The target is the flagellar protein FliT from Gluconobacter, possibly a single domain of it: MAQVELAVLLEGMAMQYAKAFSECRRLEAILLDACCQKEGTSLQGLDVLMQELEQMSVLCHRLSMQSDVQGVQISDRAIEHLTLSHLRGVLRGRPIASYAAGADVELF

The starting design, and first baseline, is a nanobody: QLQLVESGGGLVQAGGSMRLSCAASRNADILLMGWHRQAPGKQRELVAKILLEYPYYADSVKGRFTISRDNTKNTVYLQMNSLKVEDTAVYYCAARTADDPYRYWGQGTQVTVSS

Predicted complex (target, then binder):
Amino acid sequence: MAQVELAVLLEGMAMQYAKAFSECRRLEAILLDACCQKEGTSLQGLDVLMQELEQMSVLCHRLSMQSDVQGVQISDRAIEHLTLSHLRGVLRGRPIASYAAGADVELF
Amino acid sequence: QLQLVESGGGLVQAGGSMRLSCAASRNADILLMGWHRQAPGKQRELVAKILLEYPYYADSVKGRFTISRDNTKNTVYLQMNSLKVEDTAVYYCAARTADDPYRYWGQGTQVTVSS
């Protein structure tokens, strides 16, 4: 019954992949600062993961911008079953209007 | 809660250039920032947005406008070159964070291009 815009879902996915990428970068920096003594040693598994997350983020974002994706509606069922409530929110994308001088910041 | 403050708008002659700035009110991890515009009597439309370091542009501005950001200042910029009368609009800054289902908007700044 409930519908979600495909473009909004894809933008949300792009943002979640970007968040994961940023967290991996932060963890890599911590690990390299804390323990790595060998020059040139990288965390190769982490490097591969970061590249995949970054590329998935870029892909999802570009798809969200495509004209043949705009206006497409899909069932909300797959999102409804996710257990993390903030993830459901980001993927559904709740627009809020926020103006510095004339409008309130939208809250939950 | 996130507030966005635009600056840099004004009056410019066709063919000219202008740079808009938008600063976020707190030092947060803002992943997506961008610019939309609304001309008189028209619906608000996307102009450009940037996720991480990857910019995306509406076809109408590609090659003339450049979006960039300074993550140390939580600020996004829109460099507008070769301005046309049809670029006249109120320009709005927009942002999203990854932990928040909301999209935040600034108040807007007027850009007027005269012939």

All structures and outcomes here are computed predictions, plausible but untested by experiment. Residues are numbered sequentially along each chain, not by an antibody scheme.

The nanobody lies across the target's helices. Binder K49, R96 and R103 form salt bridges with target E11, and binder D99 pairs with target K19. Binder L31 and L32 (CDR1) and L51 and L52 (CDR2) cover a largely nonpolar patch around target A14, M15, A18 and F21. Binder Y54, Y56 and framework L46 follow the helix from target E54 to M65, while CDR3 reaches toward the target's C-terminal tail.

## Variant 1: Y54F

Under Y54F, predicted affinity for the target holds steady. Removing the hydroxyl from this CDR2 tyrosine costs a hydrogen bond to target E54, but the ring still rests against target E54 and V58. Binder Y104 also leaves target V105. The hydrogen bond appears dispensable here, and the baseline is unchanged.

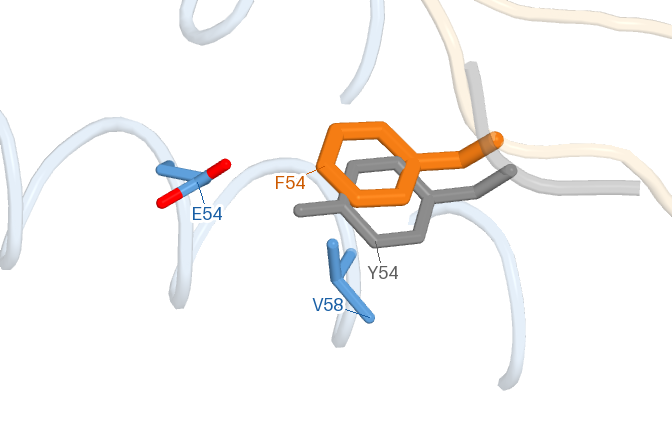
Y54F beside target E54 and V58, with the old side chain in gray, the new one in orange and target residues in blue. The close-ups each come from a single predicted structure, whose polar contacts are dashed; some don't hold up in repeat predictions, and the text doesn't count them.

## Variant 2: Y104L

Predicted affinity for the Y104L variant stays the same. The CDR3 tyrosine touches target V105, whereas leucine finds no lasting partner. Elsewhere, the backbone of binder A98 gains a hydrogen bond to target Q16, and binder Y102 meets target R94. The lost contact may be minor or offset by these gains. The edit is not kept.

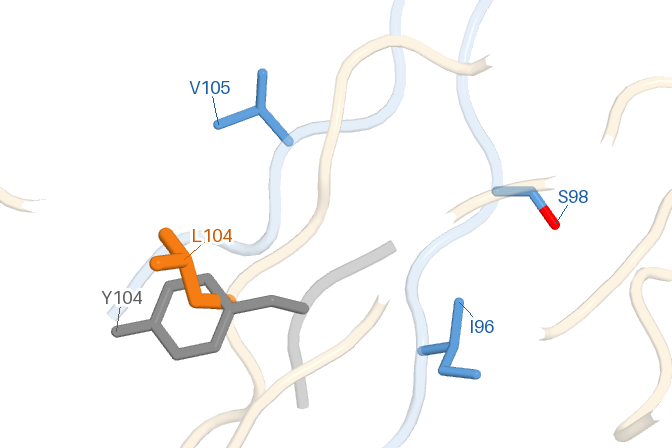
Y104L with target I96, S98 and V105.

## Variant 3: D99T and P101E

With D99T and P101E together in CDR3, modelled binding stays where it was. Threonine gives up the salt bridge to target K19 and makes no stable contact in its place. Glutamate sits against target G89, as proline does. The bridge seems nonessential, although the paired edits leave its contribution uncertain. Neither is carried forward.

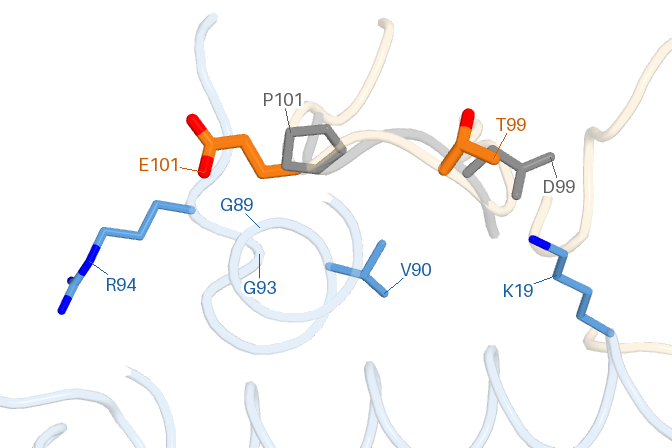
D99T and P101E with target K19, G89, V90 and R94.

## Variant 4: L51R

The interaction made by the L51R variant is predicted to lose a great deal of strength against the baseline. This CDR2 leucine nestles among target A14, A18 and H61, and with arginine the nanobody cannot be placed reliably. A long, charged side chain probably fits poorly against the small nonpolar alanines. Leucine stays.

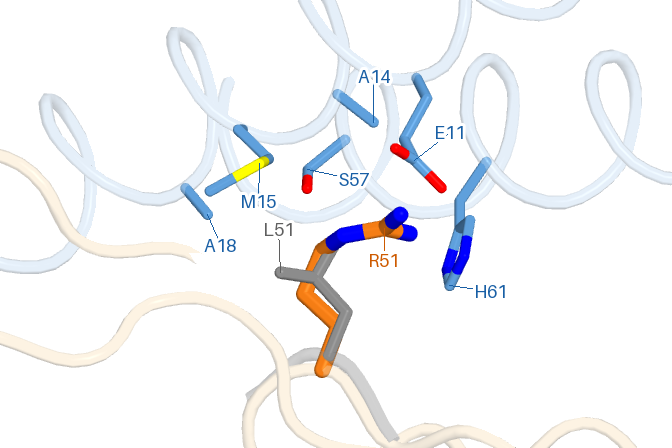
L51R laid onto the baseline pose, with target A14, M15, A18 and H61.

## Variant 5: Y102V

For the Y102V variant, the interface is expected to bind no differently. The CDR3 tyrosine lies against target I96 and L107, while the smaller valine meets target P95 in a shifted pose. Binder Y104 also loses target V105. These particular tail contacts seem replaceable, and the baseline stands.

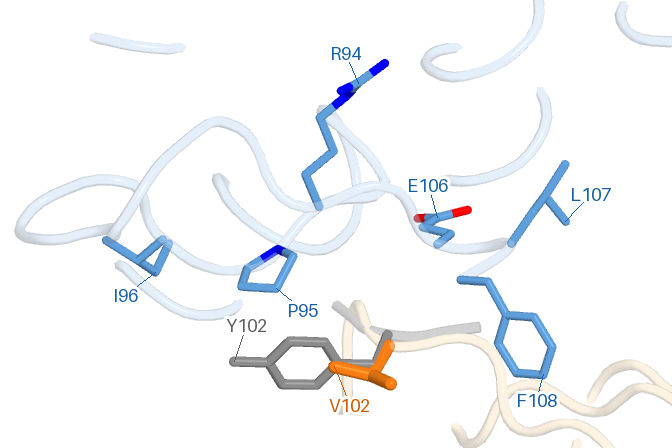
Y102V with target P95, I96 and L107.

## Variant 6: P101V

Under P101V, computed affinity holds steady. Valine keeps this CDR3 position's contact with target G89 and extends to target V90 and R94, while binder Y104 parts from target V105. Touching more residues here brings no evident net benefit, so proline remains.

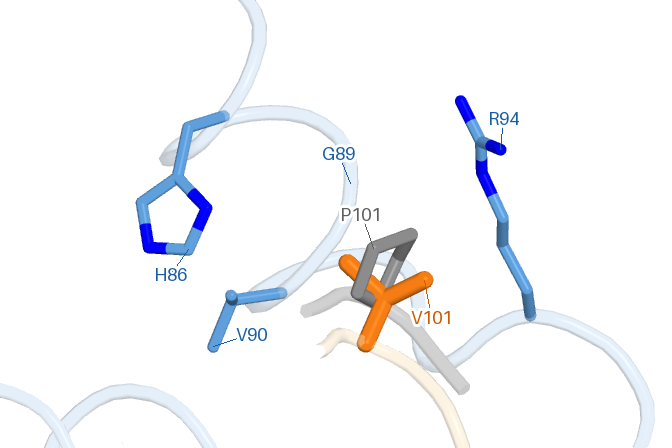
P101V with target G89, V90 and R94.

## Variant 7: D99S

Predicted affinity for the D99S variant stays the same. Small, neutral serine loses the salt bridge to target K19 and has no persistent partner. This single edit suggests that the bridge adds little, perhaps because water competes well for both charges. The baseline keeps aspartate.

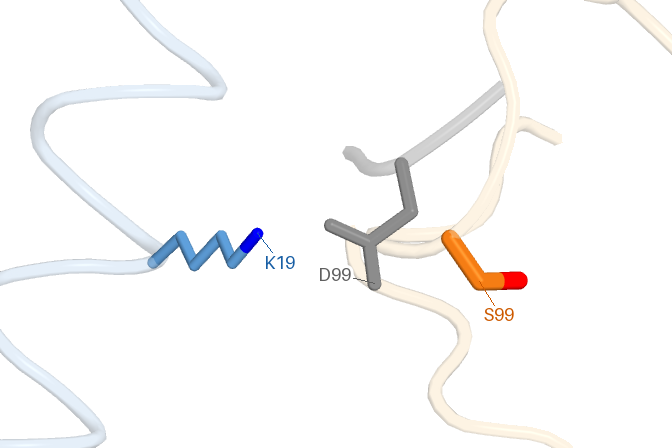
D99S with target K19.

## Variant 8: P101L

When it comes to P101L, predicted binding stays where it was. Leucine adds target V90 to the existing contact with target G89, but binder R96 loses its hydrogen bond to the target V90 backbone. As with valine, extra nonpolar surface seems to buy little overall, and the edit is dropped.

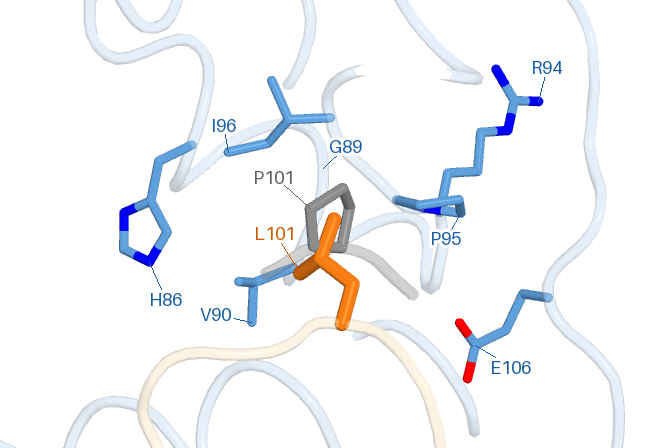
P101L with target H86, G89, V90 and R94.

## Variant 9: L32H and D99F

The modelled interaction of the variant carrying L32H and D99F is far weaker than the baseline's, and no reliable pose emerges. In the baseline, binder L32 lies against target E11 and M15, and binder D99 pairs with target K19. Since that bridge has proved expendable, suspicion falls on polar histidine beside the methionine. Bulky phenylalanine could also be responsible, however, and both edits are discarded.

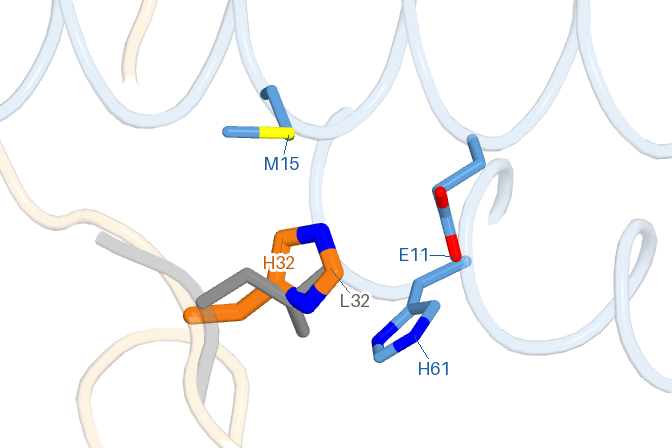
L32H laid onto the baseline pose, with target E11, M15 and H61.

## Variant 10: R96I

For the R96I variant, the interface is predicted to bind no differently. Isoleucine at this CDR3 site loses the salt bridge to target E11 and the hydrogen bond to the target V90 backbone, but keeps target M15 and reaches target R94.

The pose shifts. Binder L32 leaves target E11, and binder L51 leaves target A14 and A18. In possible compensation, the binder P101 backbone hydrogen-bonds to target R94, and binder Y102 and the R103 backbone engage target A97. Arginine is retained.

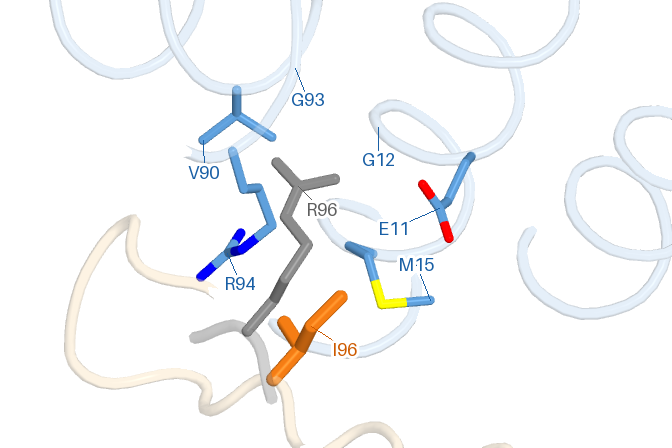
R96I with target E11, M15, V90 and R94.

## Variant 11: Y54H

Under Y54H, predicted affinity goes up. Histidine preserves the hydrogen bond to target E54 and the contact with target V58, while shedding tyrosine's packing against the glutamate. A smaller, more polar ring may suit that acidic neighbor, though the contacts do not clearly explain the gain. This variant becomes the baseline.

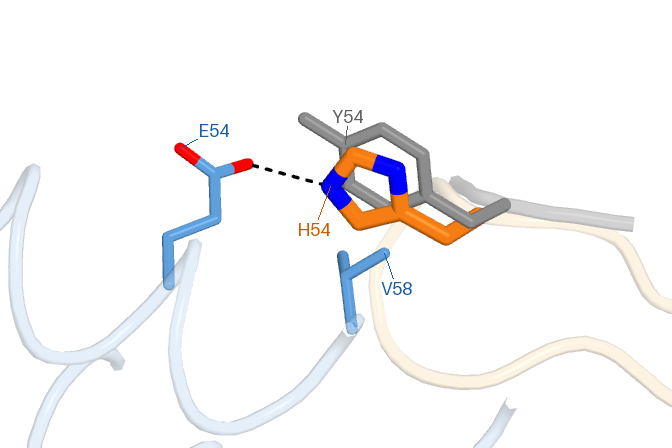
Y54H with target E54 and V58.

## Variant 12: T97M and Y102N

Predicted affinity for the variant with T97M and Y102N goes up. In CDR3, methionine only grazes target M15, like threonine before it, and asparagine gives up tyrosine's contact with target L107 without a steady replacement. Binder D99 now settles against target K19 and H86, while binder A98 leaves target K19. The loop may sit more comfortably, but neither edit can be credited alone. Both join Y54H in the baseline.

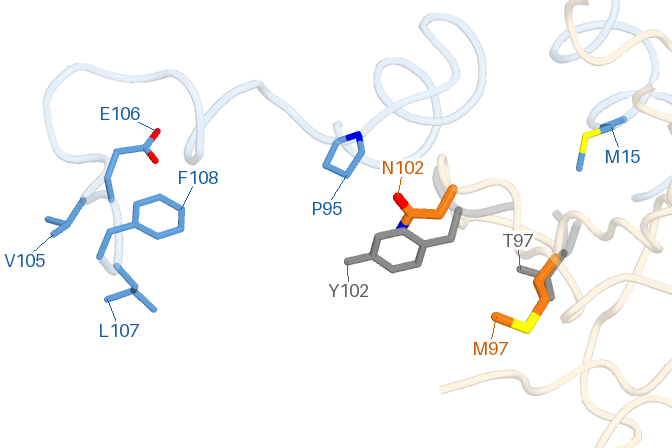
T97M and Y102N with target M15, P95 and L107.

## Variant 13: K49Y

With K49Y, computed binding stays where it was. The CDR2 lysine forms a salt bridge with target E11, hydrogen-bonds to target H61 and lies along target H61 and M65. Tyrosine retains only the methionine contact. The losses cost surprisingly little, possibly because binder R96 and R103 still pair with target E11. Lysine stays.

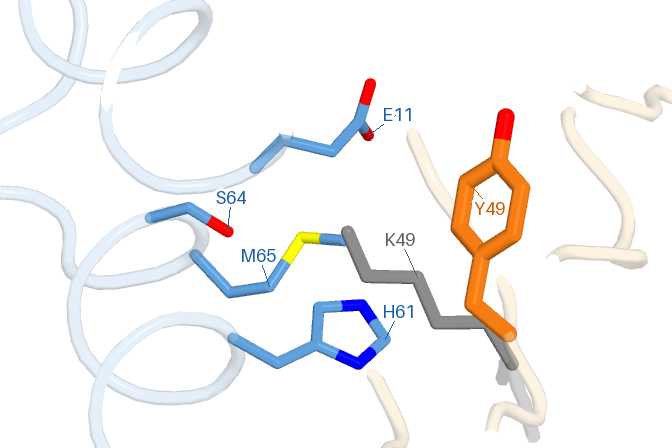
K49Y with target E11, H61 and M65.

## Variant 14: L52F

The interaction made by the L52F variant loses predicted strength against the baseline. This CDR2 leucine touches target A18 and F21, whereas phenylalanine touches target A18 and S22. Binder K49 gains a hydrogen bond to target S64. The larger, rigid ring probably fits less well, trading a hydrophobic partner for a polar one, and is not kept.

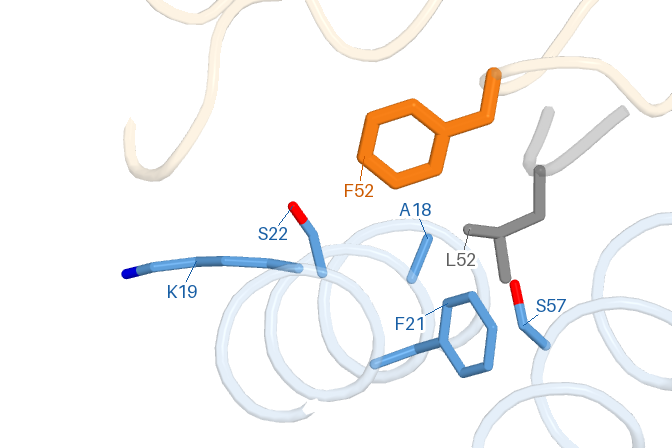
L52F with target A18, F21 and S22.

## Variant 15: Y56E

For the Y56E variant, the interface is expected to bind better. In the current baseline, this CDR2 tyrosine rests on target H61 and R62. Glutamate keeps both, reaches target M65 and forms a salt bridge with target R62, a likely source of the gain.

Nearby, binder K49 switches its hydrogen bond from target H61 to S64, the binder H54 backbone bonds to target H61, and binder L52 loses target F21. Y56E enters the baseline.

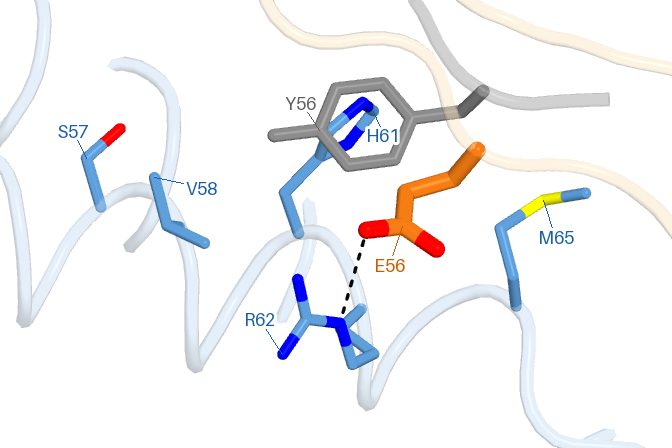
Y56E with target H61, R62 and M65.

## Variant 16: H54Y

Under the reversion H54Y, modelled affinity holds steady. Tyrosine keeps the hydrogen bond to target E54, the contact with target V58 and the backbone bond to target H61, and again leans on the target glutamate. Histidine's earlier advantage thus seems to depend on the surrounding sequence. The baseline retains histidine.

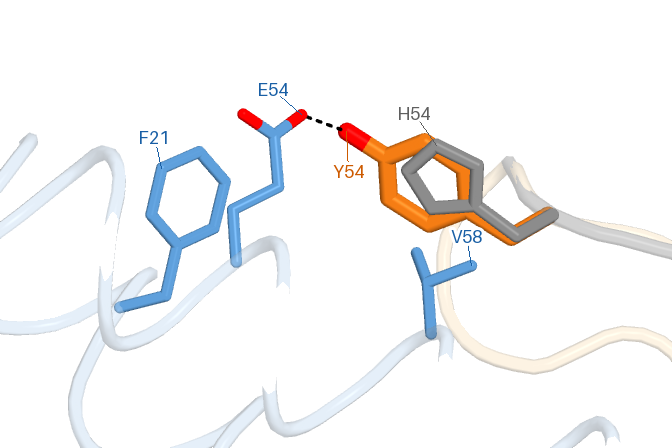
H54Y with target F21, E54 and V58.

## Variant 17: R96V

Predicted affinity for the R96V variant goes down sharply. Valine keeps target M15 but loses the salt bridge to target E11 and the hydrogen bond to the target V90 backbone. As the pose shifts, binder D29, L31 and L52 gain contacts with target S22, A18 and F21, respectively. Binder L32, K49 and L51 lose theirs with target E11, S64 and M15.

Lost charge alone cannot explain this, since R96I is tolerated on the starting design. Valine lacks the new contacts with target R94 and A97 seen in that variant, which could reflect its smaller size or the intervening edits. Arginine stays.

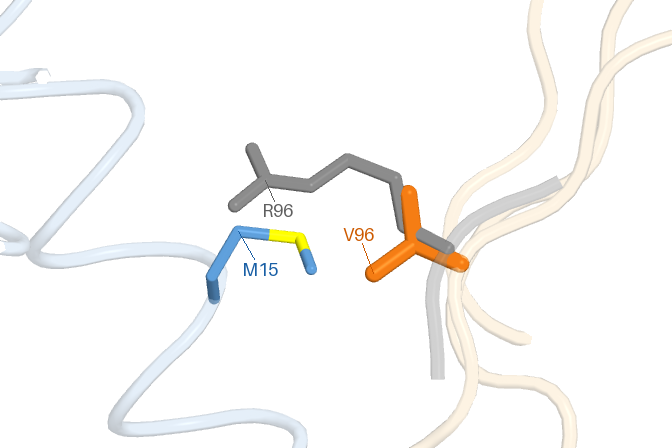
R96V with target M15, the baseline binder laid onto the new pose.

## The resulting design

The best design carries Y54H, Y56E, T97M and Y102N: QLQLVESGGGLVQAGGSMRLSCAASRNADILLMGWHRQAPGKQRELVAKILLEHPEYADSVKGRFTISRDNTKNTVYLQMNSLKVEDTAVYYCAARMADDPNRYWGQGTQVTVSS

It is predicted to bind far better than the start, with a confidently modelled interface that also includes a salt bridge from binder E53 to target R25.

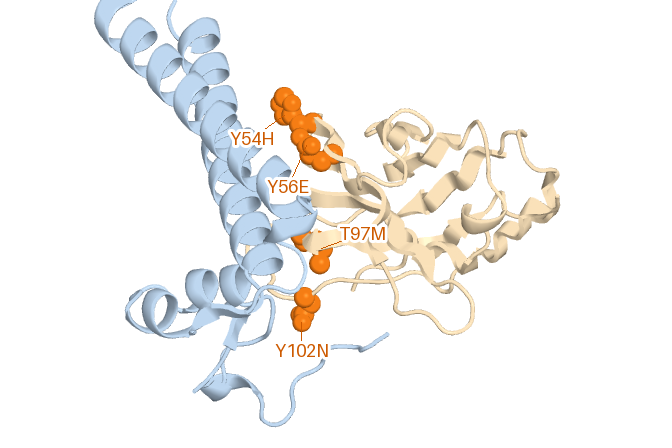
The final complex, with the target in pale blue, the binder in pale orange and side chains that differ from the start as orange spheres.

## What this target wants

The predictions favor leucines at binder positions 31, 32, 51 and 52, covering the patch around target A14, M15 and A18. Arginine at 51 is strongly disfavored, as is L32H combined with D99F, and phenylalanine at 52 also does worse.

Around that patch, they favor complementary polar groups: glutamate at binder 56 facing target R62, histidine at binder 54 beside target E54 (tyrosine does as well in the final background), and basic residues at binder 49, 96 and 103 around target E11. Binder position 49 tolerates tyrosine, but arginine is the safest choice at 96, where both replacements shift the pose and valine is best avoided.

Elsewhere in CDR3, the predictions favor binder M97 and N102 as a pair. Single edits at binder 99, 101 and 104 make little predicted difference, so adding contacts there offers no clear advantage.